The target is the molybdopterin synthase catalytic subunit from Coprothermobacter.

Target sequence: MPTMEDTNMGSFIVFQGKVRNHSENGEVQAIEYSAYEELALSQLRKIVQETEEKYSVTVYAAHRIGRLNVGETALVVATLSSHRQEGFLATMEIIDRIKKEVPIWKKEILTDGRAVWL

Starting nanobody sequence: QVQLQESGGGLVQPGSSLRLSCAASGFTFSEYGMHWVRQAPGKGPEWVSSISASGSFINYATSVKGRFSISRDNPSKTLYLQMNSLRPEDSAVYYCAADYYVGNMLVARGLAYRGQGTQVTVSS

Computed backbone of the complex, before any changes:
Amino acid sequence: MPTMEDTNMGSFIVFQGKVRNHSENGEVQAIEYSAYEELALSQLRKIVQETEEKYSVTVYAAHRIGRLNVGETALVVATLSSHRQEGFLATMEIIDRIKKEVPIWKKEILTDGRAVWL
Amino acid sequence: QVQLQESGGGLVQPGSSLRLSCAASGFTFSEYGMHWVRQAPGKGPEWVSSISASGSFINYATSVKGRFSISRDNPSKTLYLQMNSLRPEDSAVYYCAADYYVGNMLVARGLAYRGQGTQVTVSS
């Protein structure tokens, strides 16, 4: 996790996407994340690079792969920027693009034993 | 022990070409994505280009796209950056870097290692 060590930056924003205990499919025990890792990483890096250029911010992004239990963090996005406005805009855009464009698949493991692909 | 050693920088005129090399040792080079990052005096680091472990996926910063070309040779554990049509704005210390590797995590901008850097100066 990056820290705010650049004193000419006035904004540090952190988003954490966590596994919730429920979904439209029922009570959730875990989510299994899978990906073609080389392609997913390339797409994640592309999104980060494009957003950094668009907003003049510095971005860190990390997404876990494998089985995550309820309450565990699946996605972290951190933005470092001179001012807060571009930081919030960049953070929102990156999260939306990651969810839409990065080929990470999710399988919900429900407390009743069912597994549902999302 | 991980080592990354950049070379090939120099003082050149605008419009010139340079080819940077990065020799890697101490890790399984073919399993890591690699990057070029540059830093001019008084500025923060700027991401230049990335190449996936297999070489199949390549990205460039908008400022260098069409002028720079990243490549790798996994057998020789060497990363390259071909820089054409150099401009004064390209003057910087150039670093190669490996992806941050944490097992079951996909990490952008998480640089695990970087070298000492090689100076590129483009001056009329």
């Amino acid at each position: 996790m990056p820290t705010m060590e650049d004193t000419n930056m006035g904004s540090f924003i952190v988003f954490q996407g966590k596994v919730r205990n429920h979904s439209e499919n029922g009570e959730v025990q875990a989510i299994e994340y899978s990906a073609y890792e080389e392609l997913a990483l390339s797409q994640l890096r592309k999104i980060v690079q494009e957003t950094e250029e668009k907003y003049s911010v510095t971005v860190y992004a990390a997404h876990r792969i494998g089985r995550l239990n309820v309450g565990e963090t699946a996605l972290v996005v951190a933005t470092l920027s001179s001012h807060r406005q571009e930081g919030f805009l960049a953070t929102m855009e990156i999260i939306d693009r990651i969810k839409k464009e990065v080929p990470i698949w999710k399988k919900e493991i429900l407390t009743d034993g069912r597994a549902v692909w999302l | 022990q991980v080592q990354l050693q950049e070379s090939g920088g120099g003082l050149v005129q605008p419009g010139s070409s340079l080819r940077l090399s990065c020799a890697a040792s101490g890790f399984t080079f073919s399993e890591y994505g690699m990057h070029w990052v540059r830093q001019a005096p008084g500025k923060g680091p700027e991401w230049v280009s990335s190449i996936s472990a297999s070489g199949s996926f390549i990205n460039y910063a908008t400022s260098v796209k069409g002028r720079f070309s990243i490549s790798r040779d996994n057998p020789s554990k060497t990363l390259y950056l071909q820089m054409n049509s150099l401009r004064p704005e390209d003057s910087a210390v150039y670093y190669c870097a490996a992806d941050y590797y944490v097992g079951n995590m996909l990490v952008a901008r998480g640089l695990a290692y970087r070298g000492q850097g090689t100076q590129v100066t483009v001056s009329s």

Every structure and every change in binding described here is predicted by computation, and none is measured.

## Variant 1: position 109

Q: What does p.Arg109Pro do in the binder's CDR3?

A: It is predicted to destabilize the complex, so the starting design remains the current lead. Arg109 lies against target Val48 and forms a salt bridge with target Glu52. The variant cannot be placed reliably, but losing that charge and constraining the backbone are both plausible costs.

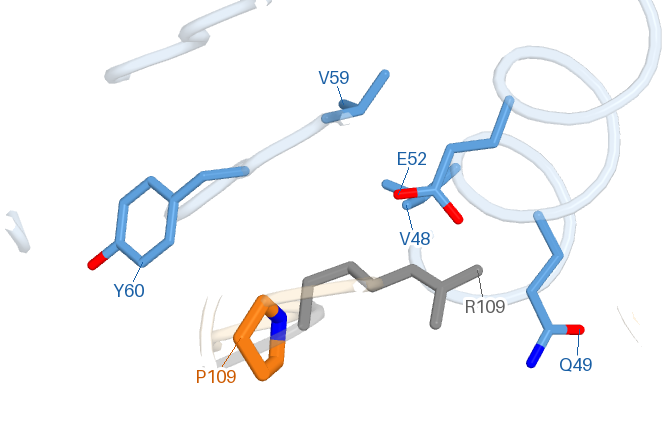
The p.Arg109Pro site near target Val48 and Glu52, with the old side chain gray, the new one orange and target residues blue. Each close-up shows one of several predicted models, with close polar atoms joined by dashes; the text follows the consensus of the predictions, so the two can differ.

## Variant 2: positions 50 and 106

Q: How do p.Ser50Glu and p.Leu106Trp fare together?

A: Computed binding goes down. Binder Ser50 only grazes target Arg45, while binder Leu106 nestles among target Glu37, Ala40, Ile65 and Ile104. Tryptophan may fit that space poorly, though the new contacts are uncertain and either substitution could be responsible.

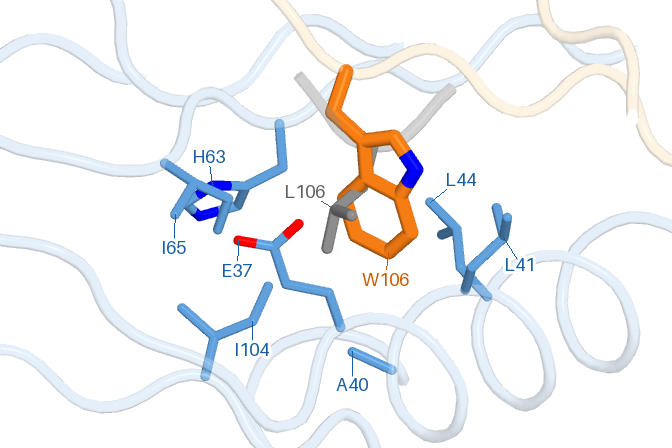
The p.Leu106Trp site with target Glu37, Ala40, Ile65 and Ile104.

## Variant 3: position 108

Q: What follows from p.Ala108Trp in CDR3?

A: The variant is predicted to bind more weakly. Ala108 touches target Leu44, Arg45 and Val48, and its backbone hydrogen-bonds to that of target Ala61. No dependable structure emerges, but an indole ring probably cannot fit where the methyl group sits.

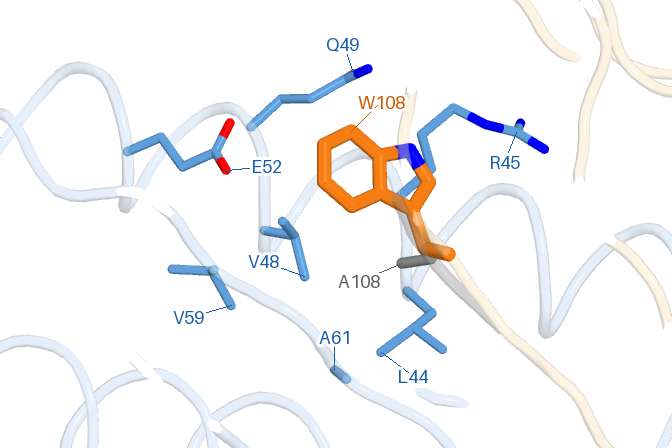
The p.Ala108Trp site with target Leu44, Arg45, Val48 and Ala61.

## Variant 4: positions 104 and 110

Q: What about p.Asn104Gln with p.Gly110Phe, both in CDR3?

A: The pair is predicted to destabilize the complex. Asn104 bonds backbone to backbone with target Ile65, and Gly110 just brushes target Tyr60. These contacts do not explain the result, and the new ones are uncertain.

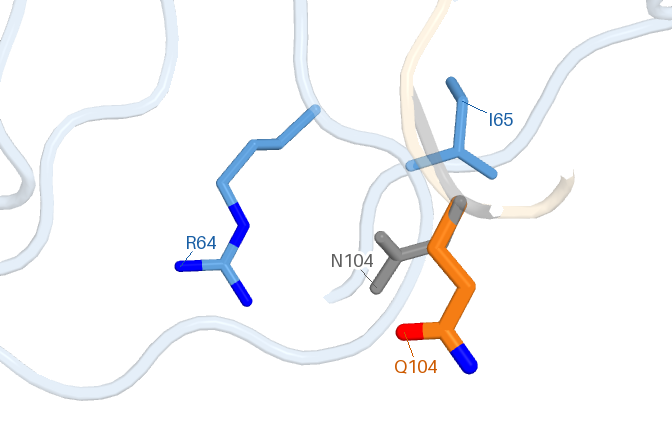
The p.Asn104Gln site with target Arg64 and Ile65.

## Variant 5: positions 106 and 110

Q: Which way do p.Leu106Val and p.Gly110Ile move the prediction?

A: Computed binding goes down. The shorter valine may not fill leucine's place against target Ala40, Ile65 and Ile104, while isoleucine adds bulk near target Tyr60. Neither effect is isolated, and the variant has no trustworthy placement.

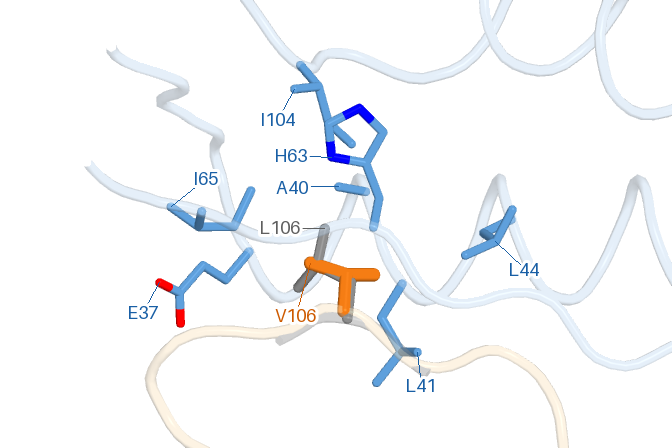
The p.Leu106Val site with target Glu37, Ala40, Ile65 and Ile104.

## Variant 6: positions 31 and 110

Q: What happens with p.Glu31Ser in CDR1 and p.Gly110Pro in CDR3?

A: They are predicted to stabilize the complex, and this becomes the current lead. Neither new residue holds a steady target contact. Elsewhere, binder Trp47 gains a hydrogen bond to target Gln49, while binder Glu46 comes near the like-charged target Glu53. Proline may steady the loop, but the credit cannot be divided.

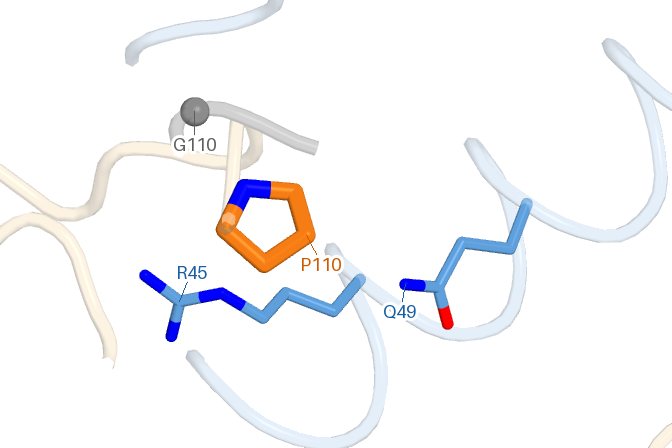
The p.Gly110Pro site with target Arg45 and Gln49, the old binder superimposed on the new pose.

## Variant 7: position 32

Q: What does p.Tyr32Ser do in CDR1?

A: Computed binding goes up sharply, making this the current lead. Neither tyrosine nor serine steadily touches the target. The bond from binder Trp47 to target Gln49 disappears, as does the contact of binder Leu106 with target Ala40. The contacts leave the gain unexplained, though removing the ring might let the loops settle differently.

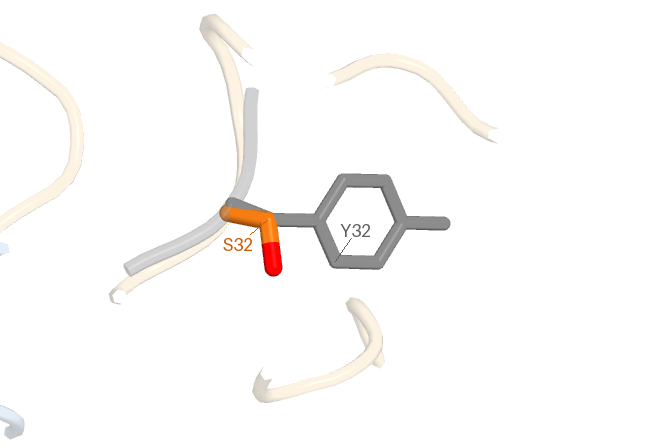
The p.Tyr32Ser site, with no target residue near enough to draw.

## Variant 8: positions 53 and 104

Q: How does the complex respond to p.Ala53Tyr and p.Asn104Leu?

A: The variant is predicted to bind far more weakly. In CDR2, Ala53 hydrogen-bonds through its backbone to target Glu38, whereas Tyr53 only rests against it. Binder Leu104 keeps the backbone bond to target Ile65. The lost bond may matter, despite new ones from binder Trp47 and Ser50 to target Gln49, but neither substitution is tested alone.

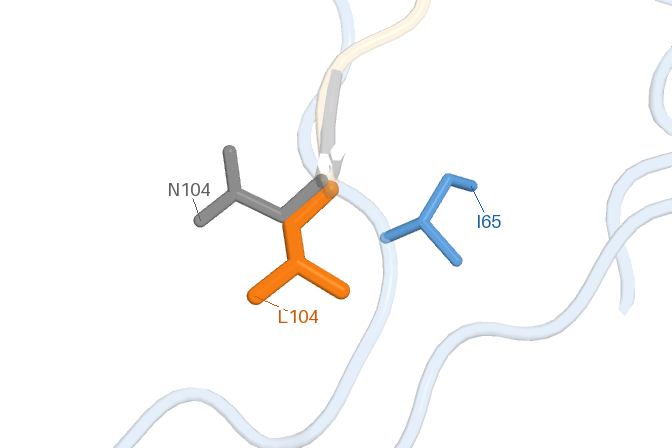
The p.Asn104Leu site with target Ile65.

## Variant 9: positions 59 and 111

Q: What comes of p.Asn59Val in CDR2 with p.Leu111Phe in CDR3?

A: Computed binding goes down steeply. Val59 keeps asparagine's contact with target Lys46 but loses its hydrogen bond to target Ser42. Phe111, like leucine, lies on target Arg45, and also reaches target Gln49. The missing polar group or the larger ring could be the cause.

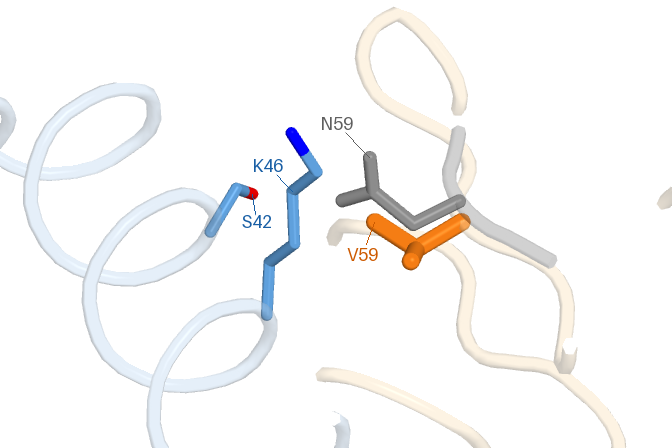
The p.Asn59Val site with target Ser42 and Lys46.

## Variant 10: positions 59 and 99

Q: What if p.Asn59Asp adds a negative charge while p.Asp99Gln removes one?

A: This is predicted to destabilize the complex greatly. The new arrangement is uncertain, so aspartate may or may not keep asparagine's contacts with target Ser42 and Lys46. Neutral glutamine cannot replace the salt bridge from binder Asp99 to target Arg45, a likely contributor.

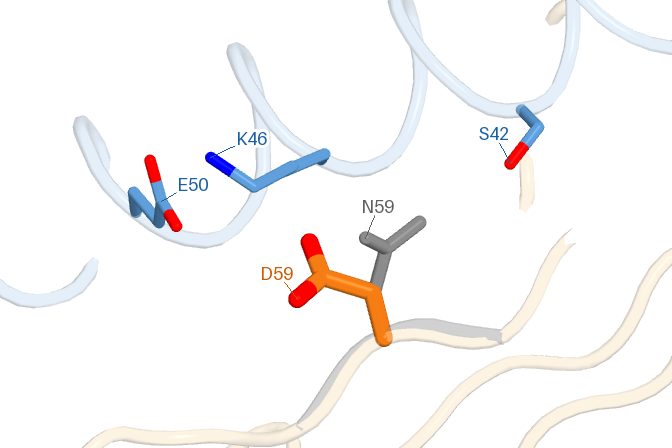
The p.Asn59Asp site with target Ser42, Lys46 and Glu50, the variant superimposed on the earlier design's pose.

## Variant 11: positions 50 and 103

Q: How do p.Ser50Gln in CDR2 and p.Gly103Pro in CDR3 fare?

A: The variant is predicted to bind more tightly and becomes the current lead. Where Ser50 has no steady contact, Gln50 hydrogen-bonds to the backbone and side chain of target Ser42 and leans on target Arg45. Its length apparently brings a polar group within reach of the target helix. Binder position 103 has no lasting contact before or after, but proline could contribute through loop shape.

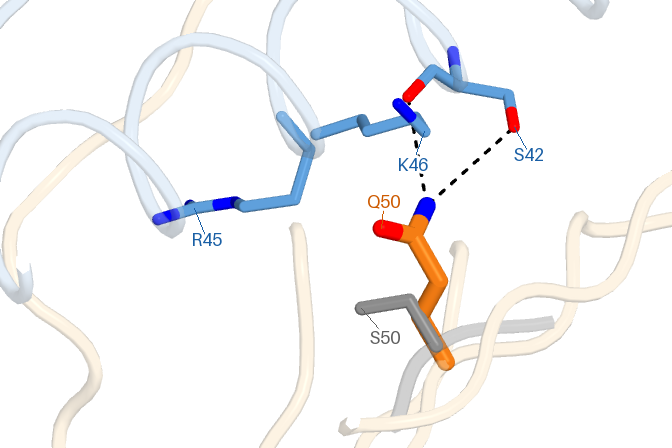
The p.Ser50Gln site with target Ser42, Arg45 and Lys46.

## Variant 12: position 105

Q: What is the effect of p.Met105Gly in CDR3?

A: Computed binding goes down by a large margin. Met105 covers Ala62 and Arg64 on a target strand. The variant cannot be positioned with confidence, but glycine removes that side chain and may loosen the segment that pairs with the strand.

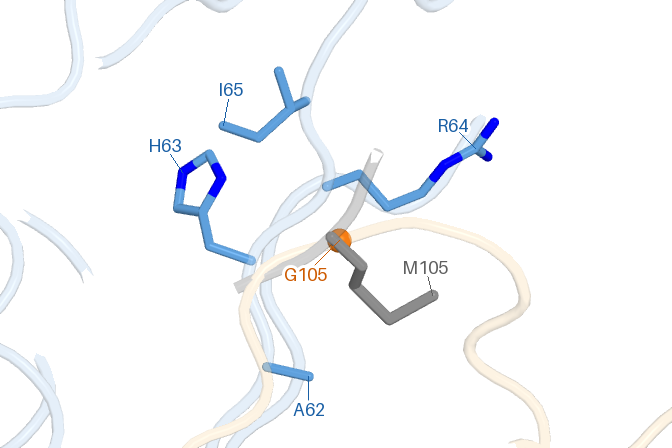
The p.Met105Gly site with target Ala62, His63, Arg64 and Ile65.

## Variant 13: position 56

Q: And p.Ser56Ala in CDR2?

A: Predicted binding is essentially unchanged, and the current lead keeps serine. Both residues only skim target Glu38, suggesting that the hydroxyl adds little.

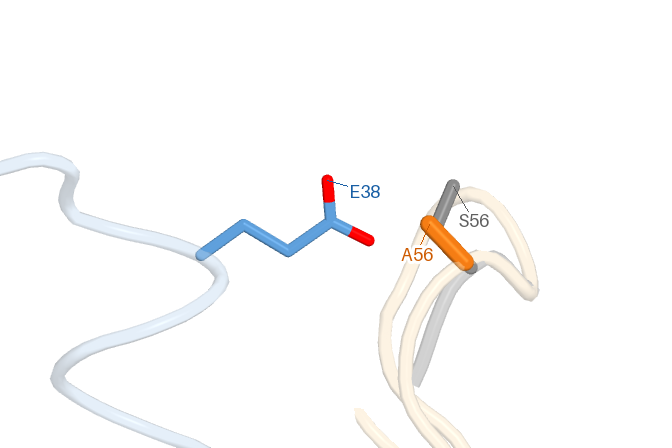
The p.Ser56Ala site with target Glu38.

## Variant 14: positions 57 and 110

Q: What do p.Phe57Val and p.Pro110Ile do together?

A: They are predicted to destabilize the complex severely. Binder Phe57 spans target Tyr36, Glu38 and Leu39, and valine trades the Tyr36 contact for target Ser42. In the current lead, Pro110 lies along target Thr58, Val59 and Tyr60, whereas isoleucine meets target Arg45 instead. Binder Ala53 also loses its bond to target Glu38, and binder Val107 leaves target Tyr60 and Ala62. Both loops seem disturbed, although binder Ser56 gains a bond to target Glu38.

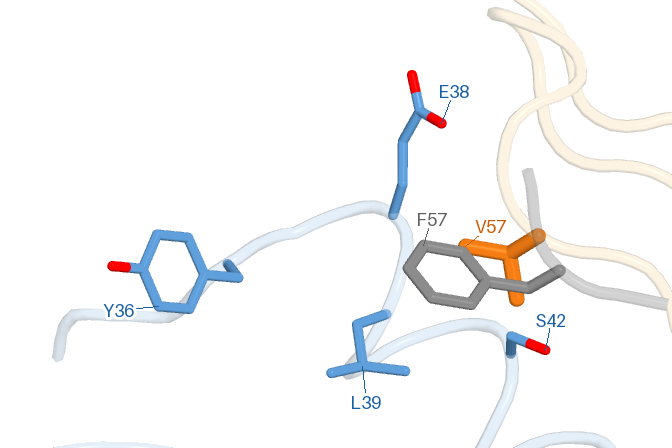
The p.Phe57Val site with target Tyr36, Glu38, Leu39 and Ser42.

## Variant 15: positions 35 and 99

Q: What results from p.His35Gln in CDR1 with p.Asp99Gln in CDR3?

A: The variant is predicted to bind much more weakly. Binder His35 rests on target Arg45, a contact that Gln35 loses, and Gln99 offers that arginine a hydrogen bond in place of a salt bridge. Binder Gln50 also loses its contact with the arginine and a bond to target Ser42. Together these losses probably outweigh the gains, which include a salt bridge from binder Arg109 to target Glu52.

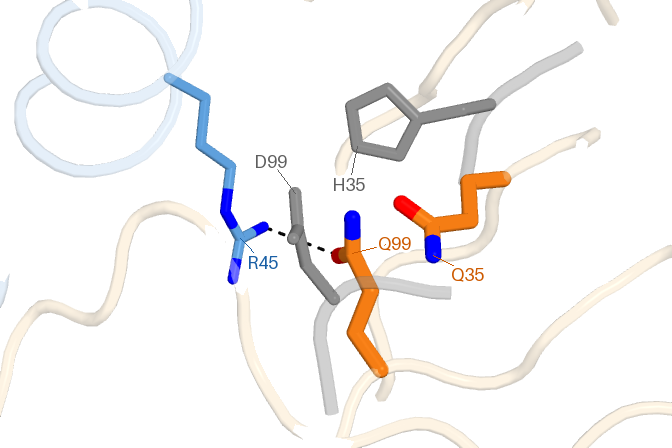
The p.Asp99Gln and p.His35Gln sites with target Arg45.

## What the target wants

The best design overall is variant 11, predicted to bind far more tightly than the start. It carries p.Glu31Ser, p.Tyr32Ser, p.Ser50Gln, p.Gly103Pro and p.Gly110Pro.

Final sequence: QVQLQESGGGLVQPGSSLRLSCAASGFTFSSSGMHWVRQAPGKGPEWVSQISASGSFINYATSVKGRFSISRDNPSKTLYLQMNSLRPEDSAVYYCAADYYVPNMLVARPLAYRGQGTQVTVSS

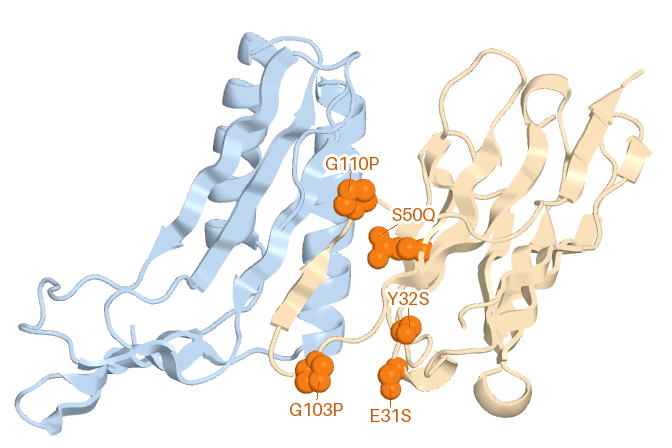
The whole final complex, with the target pale blue, the binder pale orange and side chains that differ from the start as orange spheres.

The predictions favor a CDR3 whose backbone at positions 104, 106 and 108 pairs with target Ile65, His63 and Ala61. Nonpolar binder side chains of suitable size support that pairing: Met105, Leu106, Val107, a small Ala108 and Pro110.

Along the target helix, they favor surrounding target Arg45 with the binder's acidic Asp99, the ring of His35 and a long, neutral, polar Gln50. Target Glu38 is best served by hydrogen bonds from binder positions 52 to 54, with aromatic Phe57 alongside. Away from the contacts, serine is strongly preferred to tyrosine at binder position 32.

In the binder, the predictions argue against tryptophan at 108, glycine at 105 and proline at 109. Less certainly, since these substitutions come in pairs, they also discourage resizing Leu106, shrinking Phe57, replacing Asn59 or Asn104, and neutralizing Asp99.